A nanobody against a DUF4397 domain-containing protein

The target is a DUF4397 domain-containing protein from the Bacteroidota/Chlorobiota group, possibly a single domain of it. The site spans several strands and nearby loops, with a mix of aliphatic, aromatic and charged side chains.

Target sequence: MANTINVKQCDNELIILAYQGSASFELCRILSGNYNSVNVNINIYPGQFQGTLLLDGINIGLNGNYNIALAPGIYSLIGLCVDWGGPQACAFSLNGVGVSMITTGASIGLFAYTAPVTLTV

Starting nanobody (VHH): QVKLQESGGGLVQPGGSLRLSCASSVPVSKIITMGWYRQAPGKQRELVAGITKSGFTYYADSVKGRFTISRDDAKNTVFLQMNSLTTEDTAVYYCNAYHVEDPELGEYWGQGTQVTVSS

Computed backbone of the complex, before any changes:
Amino acid sequence: MANTINVKQCDNELIILAYQGSASFELCRILSGNYNSVNVNINIYPGQFQGTLLLDGINIGLNGNYNIALAPGIYSLIGLCVDWGGPQACAFSLNGVGVSMITTGASIGLFAYTAPVTLTV
Amino acid sequence: QVKLQESGGGLVQPGGSLRLSCASSVPVSKIITMGWYRQAPGKQRELVAGITKSGFTYYADSVKGRFTISRDDAKNTVFLQMNSLTTEDTAVYYCNAYHVEDPELGEYWGQGTQVTVSS
Repeated sequence: MANTINVKQCDNELIILAYQGSASFELCRILSGNYNSVNVNINIYPGQFQGTLLLDGINIGLNGNYNIALAPGIYSLIGLCVDWGGPQACAFSLNGVGVSMITTGASIGLFAYTAPVTLTV
Repeated sequence: QVKLQESGGGLVQPGGSLRLSCASSVPVSKIITMGWYRQAPGKQRELVAGITKSGFTYYADSVKGRFTISRDDAKNTVFLQMNSLTTEDTAVYYCNAYHVEDPELGEYWGQGTQVTVSS
């Protein structure tokens, strides 16, 4: 089954963790500075996971299409949004559906996160 | 449940140093953010410093250049090195952590350790 994560806002850091049973791992991490724009599509397809997709856009804009291989199965994803100071922004969608953000209320550090969302590969 | 235990507080003269420790019951390498907050009498609790799972550090403006947060994965401990202390740093210091446990995000606090800066 083809799956797409689209990241539309990130300031400064979006971490997406994946859980499957007792195992957990970092699926991807997206970094963006105050002056960067983000429009990233991450395509998830069946295959062997090759480690965290790291997209470092702190000093440049992030646009484009990327790929992650994951073994077939059912995963729970948690998005985590971290601010290093300054403006806060974090938004992504899974398969065209925006994922709701829950604020921590922090003015710096972990400022938002998501409830678990299901990813079926 | 994540349990956090602070240590290292105490009485110190202005210009002195202290090192706070926060031991965690779970691997600190898996904790999303750990950090220190402080609360002085009559004031709201405020961020002092934090460190992310990836090792990025951040600080309140009032402590930048004087305080350093670090993490020791082998000891499951986060440290706050506090230098050039002033009476304005007098507060109870609390360790804080955000941790995802299967896959629920939780926020955890220690009991606090007193730091008193006075001549």

Numbering is sequential along each chain and follows no antibody scheme. All structures and effects are computed, not measured, and come from comparing predicted interfaces. Each mutant is made from and judged against the template, the best design so far, initially the starting nanobody.

V100G is predicted to destabilize the complex greatly. In the template, Val100 of CDR3 rests against target Leu17, Tyr19, Ile78 and Leu80 and makes a backbone hydrogen bond to Tyr19. The mutant has no reliable placement, probably because glycine leaves this hydrophobic patch uncovered and loosens the loop.

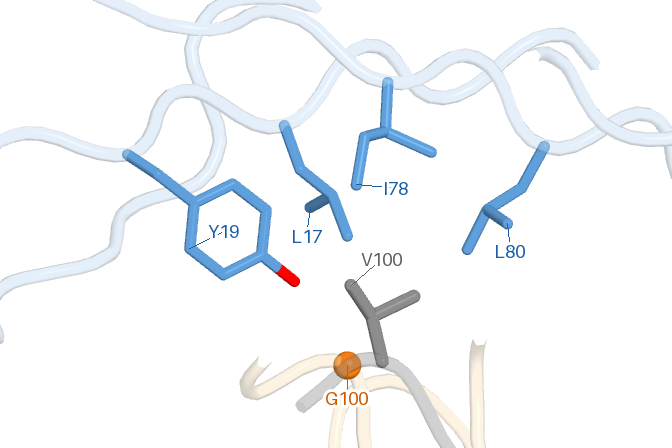
V100G beside target Leu17, Tyr19, Ile78 and Leu80, with the old side chain gray, the new residue orange and the target's residues blue. Throughout, dashed lines are the polar contacts of just the one model drawn; the text goes by what most predictions agree on, which may be fewer bonds.

With I32E+S54D+V100P, computed binding goes down sharply. The nanobody sits differently, with Glu32 hydrogen bonding to target Tyr113, whereas Ile32 lay against target Leu80 and Leu110. Asp54 loses serine's hydrogen bond to target Glu13, and Pro100 makes no lasting contact. The added charges and proline's lack of a backbone NH could all contribute.

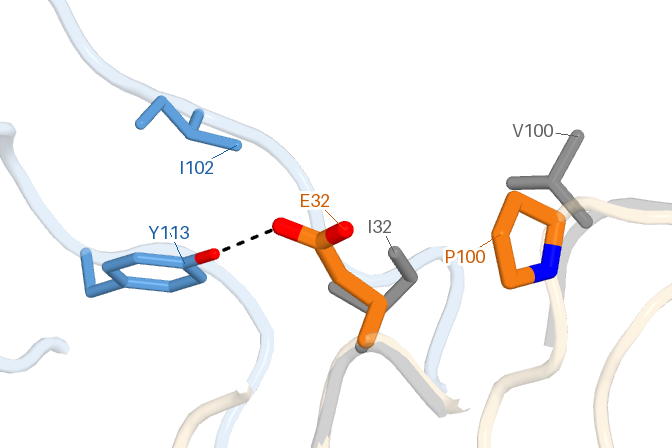
I32E and V100P with target Ile102 and Tyr113, the old binder laid onto the new pose.

D102N is predicted to bind better and becomes the template. Asp102 in CDR3 only grazes target Tyr19 and Gly21, and Asn102 only grazes Tyr19, so the contacts do not explain the gain. Removing an unpaired charge near the interface may help.

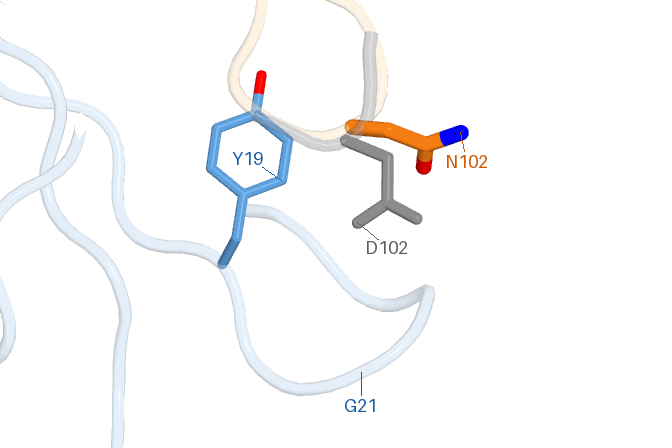
D102N near target Tyr19 and Gly21.

T33R+P103A is expected to be a much weaker binder. Thr33 in the template lies against target Gly109 and Leu110, and Pro103 against target Tyr19 and Pro116, but the mutant cannot be positioned with confidence. Arginine may be too bulky here, while alanine gives up proline's ring and rigidity.

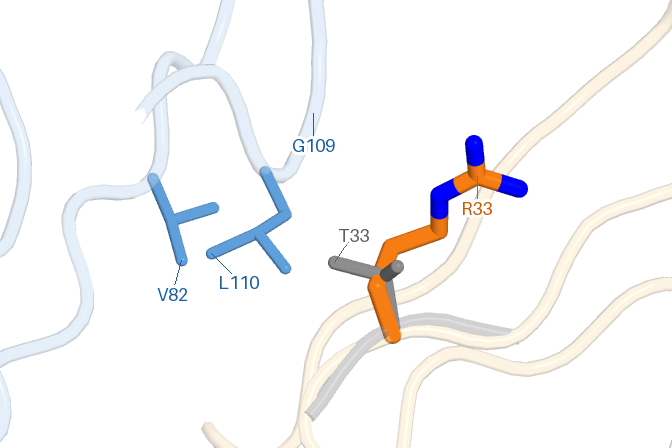
T33R laid onto the template's pose, with target Val82, Gly109 and Leu110.

Computed binding goes up with M34I+S54G, and both replacements are kept. Binder residue 34 has no stable target contact in either form. Ser54 hydrogen bonds to target Glu13 and Arg29, which Gly54 merely brushes, but binder Thr52 now hydrogen bonds to Glu13 and framework Leu47 reaches target Ile108. Binder Ile32 and Thr33 lose target Leu110 and Gly109, respectively. Glycine may let CDR2 settle better, though an internal effect of Ile34 is also possible.

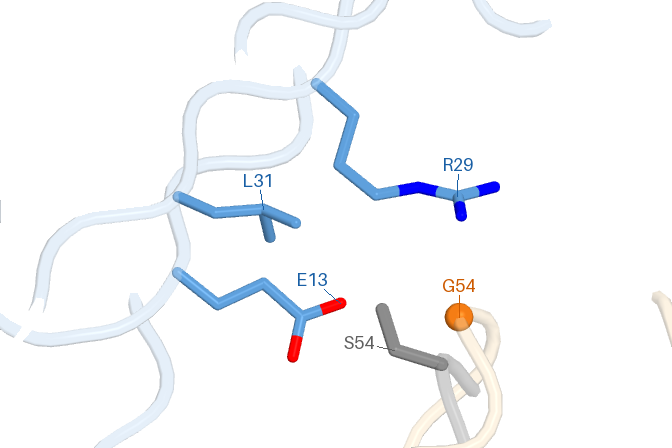
S54G with target Glu13, Arg29 and Leu31.

Y58N+L105V is predicted to bind far more weakly. The ring of binder Tyr58 covers target Trp84, Ile108 and Gly109, whereas Asn58 touches Ile108 and hydrogen bonds to the Trp84 backbone. Val105 keeps target Tyr113 but loses Leu110, and the bond from Thr52 to target Glu13 disappears. The new contacts apparently cannot repay these losses.

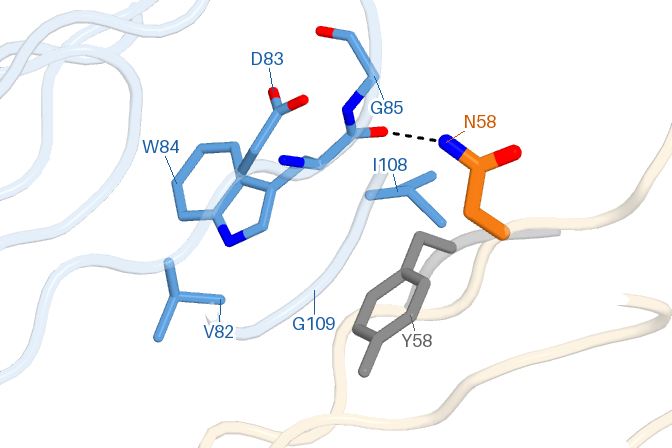
Y58N among target Val82, Asp83, Trp84, Gly85, Ile108 and Gly109.

For L105G, computed binding falls steeply. Leu105 in CDR3 normally nestles against target Leu110 and Tyr113, and without its side chain no dependable pose emerges. This suggests that the leucine is a hydrophobic anchor for the loop.

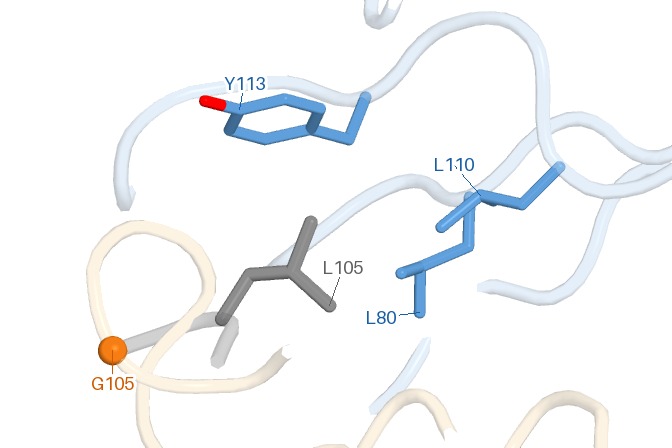
L105G laid onto the template's pose, with target Leu80, Leu110 and Tyr113.

Y59L+E101Q+L105Y is predicted to bind much worse. Binder residues 59 and 101 lose their faint contacts with target Ile108 and Tyr19. Tyr105 keeps leucine's partners and adds target Thr104, but the pose shifts and Thr52 parts from target Glu13. The larger ring may displace the nanobody, although its effect is not isolated.

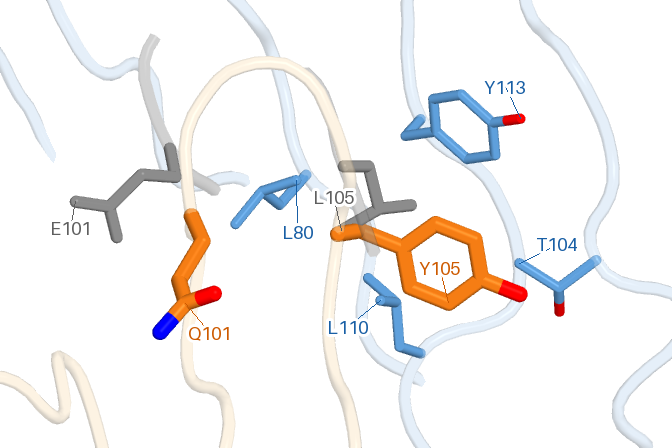
L105Y and E101Q with target Leu80, Thr104, Leu110 and Tyr113.

Y98L leaves computed binding about the same, so the template keeps Tyr98. Either side chain meets target Leu110. The nanobody shifts, and its Ile32 trades target Leu80 for Ile15, Leu17 and a backbone hydrogen bond to Arg29. An aromatic ring thus seems dispensable at binder position 98.

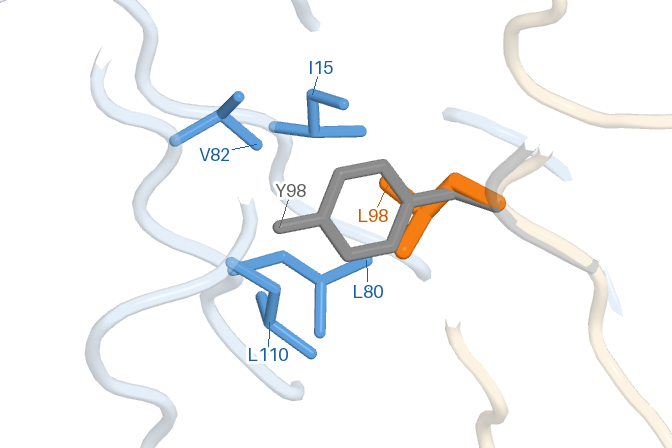
Y98L with target Ile15, Leu80, Val82 and Leu110, the old binder laid onto the new pose.

K53R+Y98W+L105P is predicted to destabilize the complex severely. Arg53 preserves lysine's salt bridge to target Glu26 and its closeness to the like-charged Arg29. Trp98 adds target Thr104, while Pro105 exchanges target Leu110 for Leu80. Val100 loses its backbone bond to target Tyr19, so a distorted CDR3 is a plausible cause.

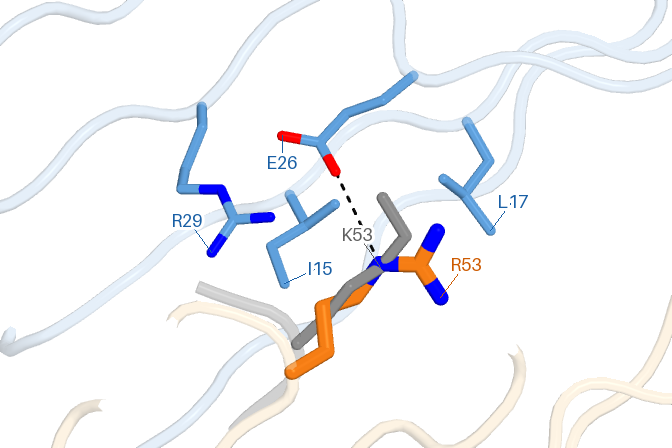
K53R with target Ile15, Leu17, Glu26 and Arg29.

I32L is expected to be a far weaker binder. Both side chains touch target Leu80, so the contacts offer no explanation. The beta-branched shape of isoleucine may matter to the fit or conformation of CDR1.

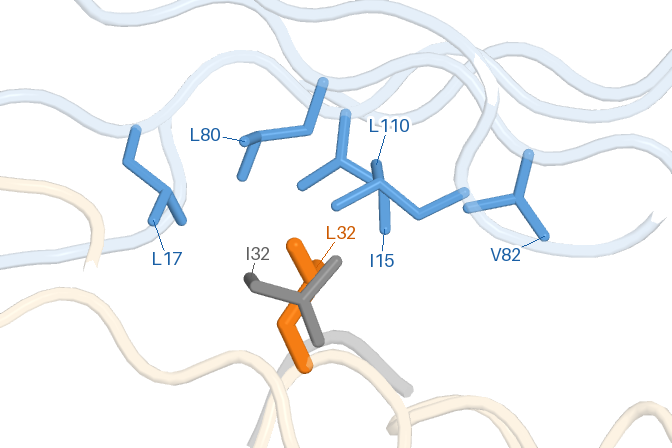
I32L with target Ile15, Leu17, Leu80, Val82 and Leu110.

Computed binding drops heavily with G54D+Y58H+P103T. Asp54 gains a salt bridge to target Arg29 but brings negative charge close to Glu13. His58 loses target Gly109, and Thr103 loses target Pro116. The hydrogen bonds from Thr52 to target Glu13 and from Val100 to target Tyr19 also vanish, suggesting that both CDR2 and CDR3 are disturbed.

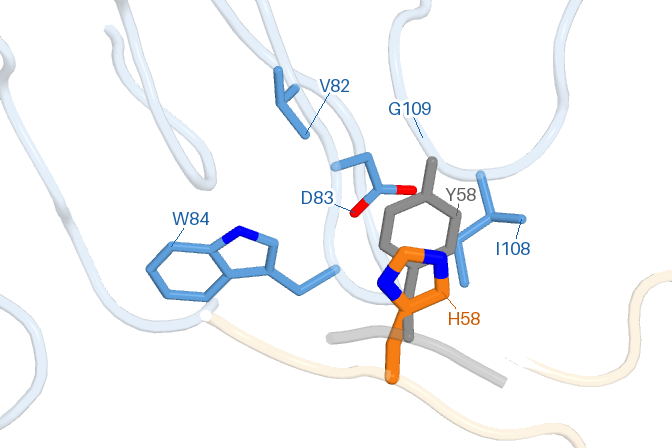
Y58H with target Val82, Asp83, Trp84, Ile108 and Gly109.

V100M is predicted to bind more weakly. Methionine retains target Leu17, Tyr19 and Leu80 and also reaches Ile78, but the backbone bond to Tyr19 is lost and binder Pro103 leaves target Pro116. Taken with the glycine mutant, this suggests that the patch needs filling by a compact side chain that lets the backbone approach.

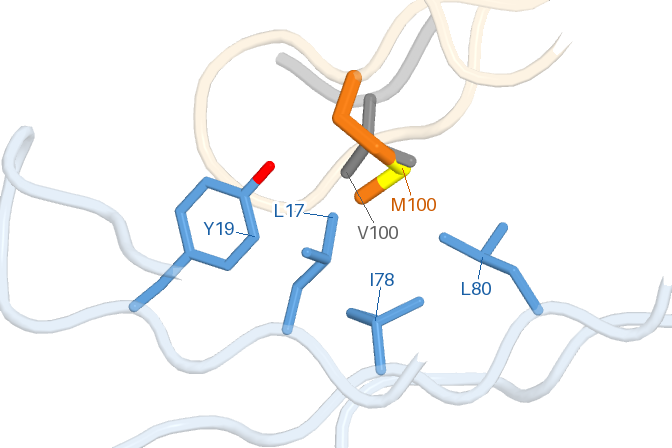
V100M against target Leu17, Tyr19, Ile78 and Leu80.

Much worse binding is predicted for Y58S+P103G. It removes the ring lying on target Trp84, Ile108 and Gly109 and the one lying on target Tyr19, Ile78 and Pro116, and no trustworthy pose remains. Lost packing in both binder loops is a likely reason.

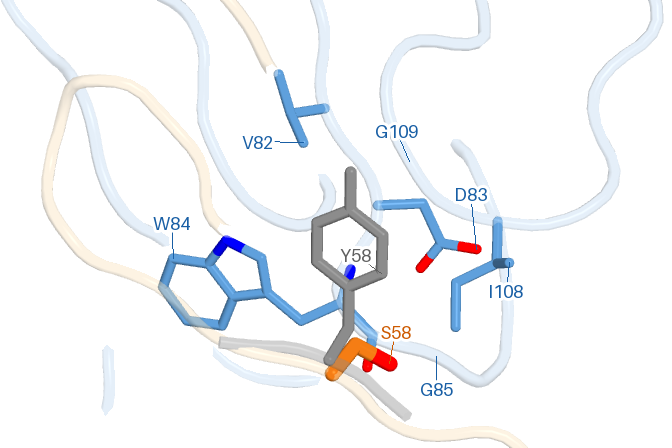
Y58S laid onto the template's pose, with target Val82, Asp83, Trp84, Gly85, Ile108 and Gly109.

K30R+T52S+Y58F is predicted to bind more tightly and becomes the template. Arg30 hydrogen bonds to target Ser24, whereas lysine had no regular partner. Ser52 keeps the bond to target Glu13, and the Gly54 backbone adds another. Phe58 holds tyrosine's contacts and picks up target Val82, which binder residue 52 gives up. Phenylalanine may suit that nonpolar surface better, but no single replacement can take the credit.

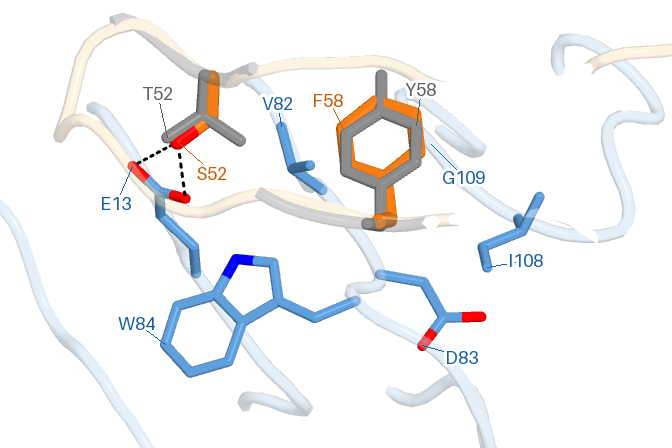
Y58F and T52S with target Glu13, Val82, Asp83, Trp84, Ile108 and Gly109.

With F56R+Y98H+E101Q, computed binding goes down. Binder Phe56 lies against target Leu31, Ile58 and Trp84; arginine keeps only Trp84 and forms a salt bridge with target Asp56. His98 still meets target Leu110, and Gln101 still skims target Tyr19. The ion pair may be a poor exchange for hydrophobic burial.

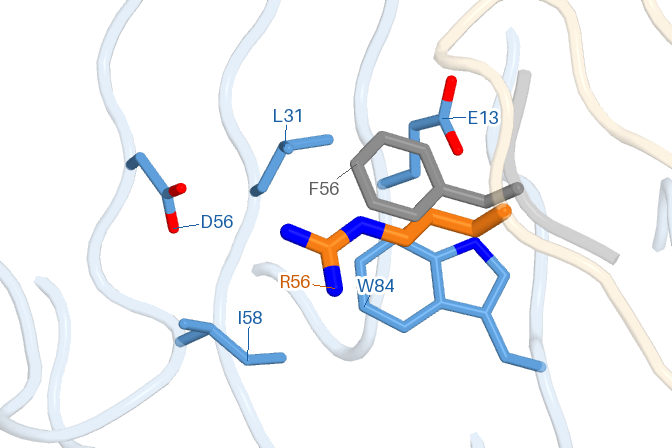
F56R with target Glu13, Leu31, Asp56, Ile58 and Trp84.

I32R+T57I is expected to be a much weaker binder. In the template, Ile32 sits on target Leu80 and Thr57 hardly reaches target Trp84; the mutant finds no convincing placement. A long, charged side chain facing a hydrophobic surface is the likelier cause, though the two replacements are not separated.

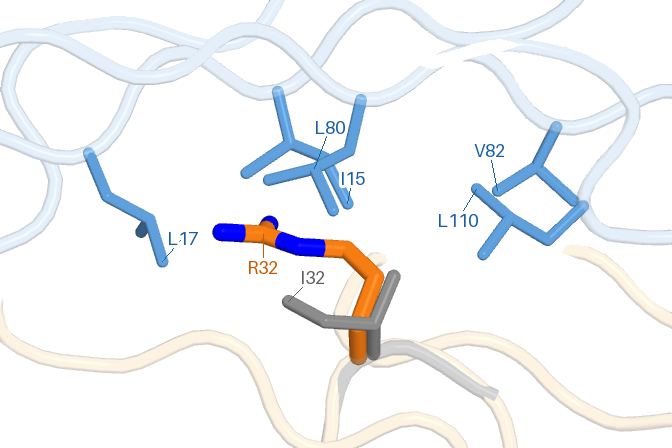
I32R laid onto the template's pose, with target Ile15, Leu17, Leu80, Val82 and Leu110.

The best design overall carries K30R+M34I+T52S+S54G+Y58F+D102N. It is predicted to bind far better than the starting nanobody, and its interface is modelled with confidence.

Final sequence: QVKLQESGGGLVQPGGSLRLSCASSVPVSRIITIGWYRQAPGKQRELVAGISKGGFTFYADSVKGRFTISRDDAKNTVFLQMNSLTTEDTAVYYCNAYHVENPELGEYWGQGTQVTVSS

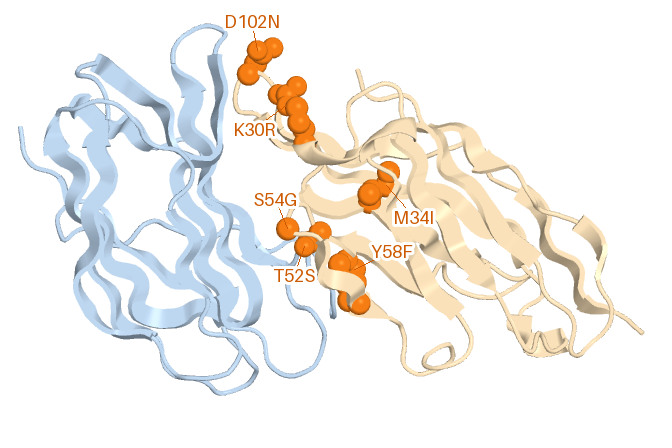
The whole final complex, with the target pale blue, the binder pale orange and the side chains that differ from the start as orange spheres.

The predictions favor closely fitted hydrophobic side chains across the target's strands. These are binder Val100 on target Leu17, Tyr19, Ile78 and Leu80, with its backbone bond intact, Leu105 on target Leu110 and Tyr113, and Ile32 on target Leu80. Evidence from combined replacements also supports aromatic rings at binder positions 56 and 58 around target Trp84, and Pro103 against target Tyr19 and Pro116. Binder position 98 accepts tyrosine or leucine.

Around this core, the favored design has small residues at 52 and 54 that hydrogen bond to target Glu13, Lys53 paired with target Glu26, Arg30 reaching target Ser24, and neutral asparagine at 102. The predictions argue against stripping the side chain from binder position 100 or 105, and against even the hydrophobic exchanges I32L and V100M. Charges at binder positions 32, 33, 54 and 56 and prolines at 100 and 105 also look best avoided, though each appears only alongside other replacements.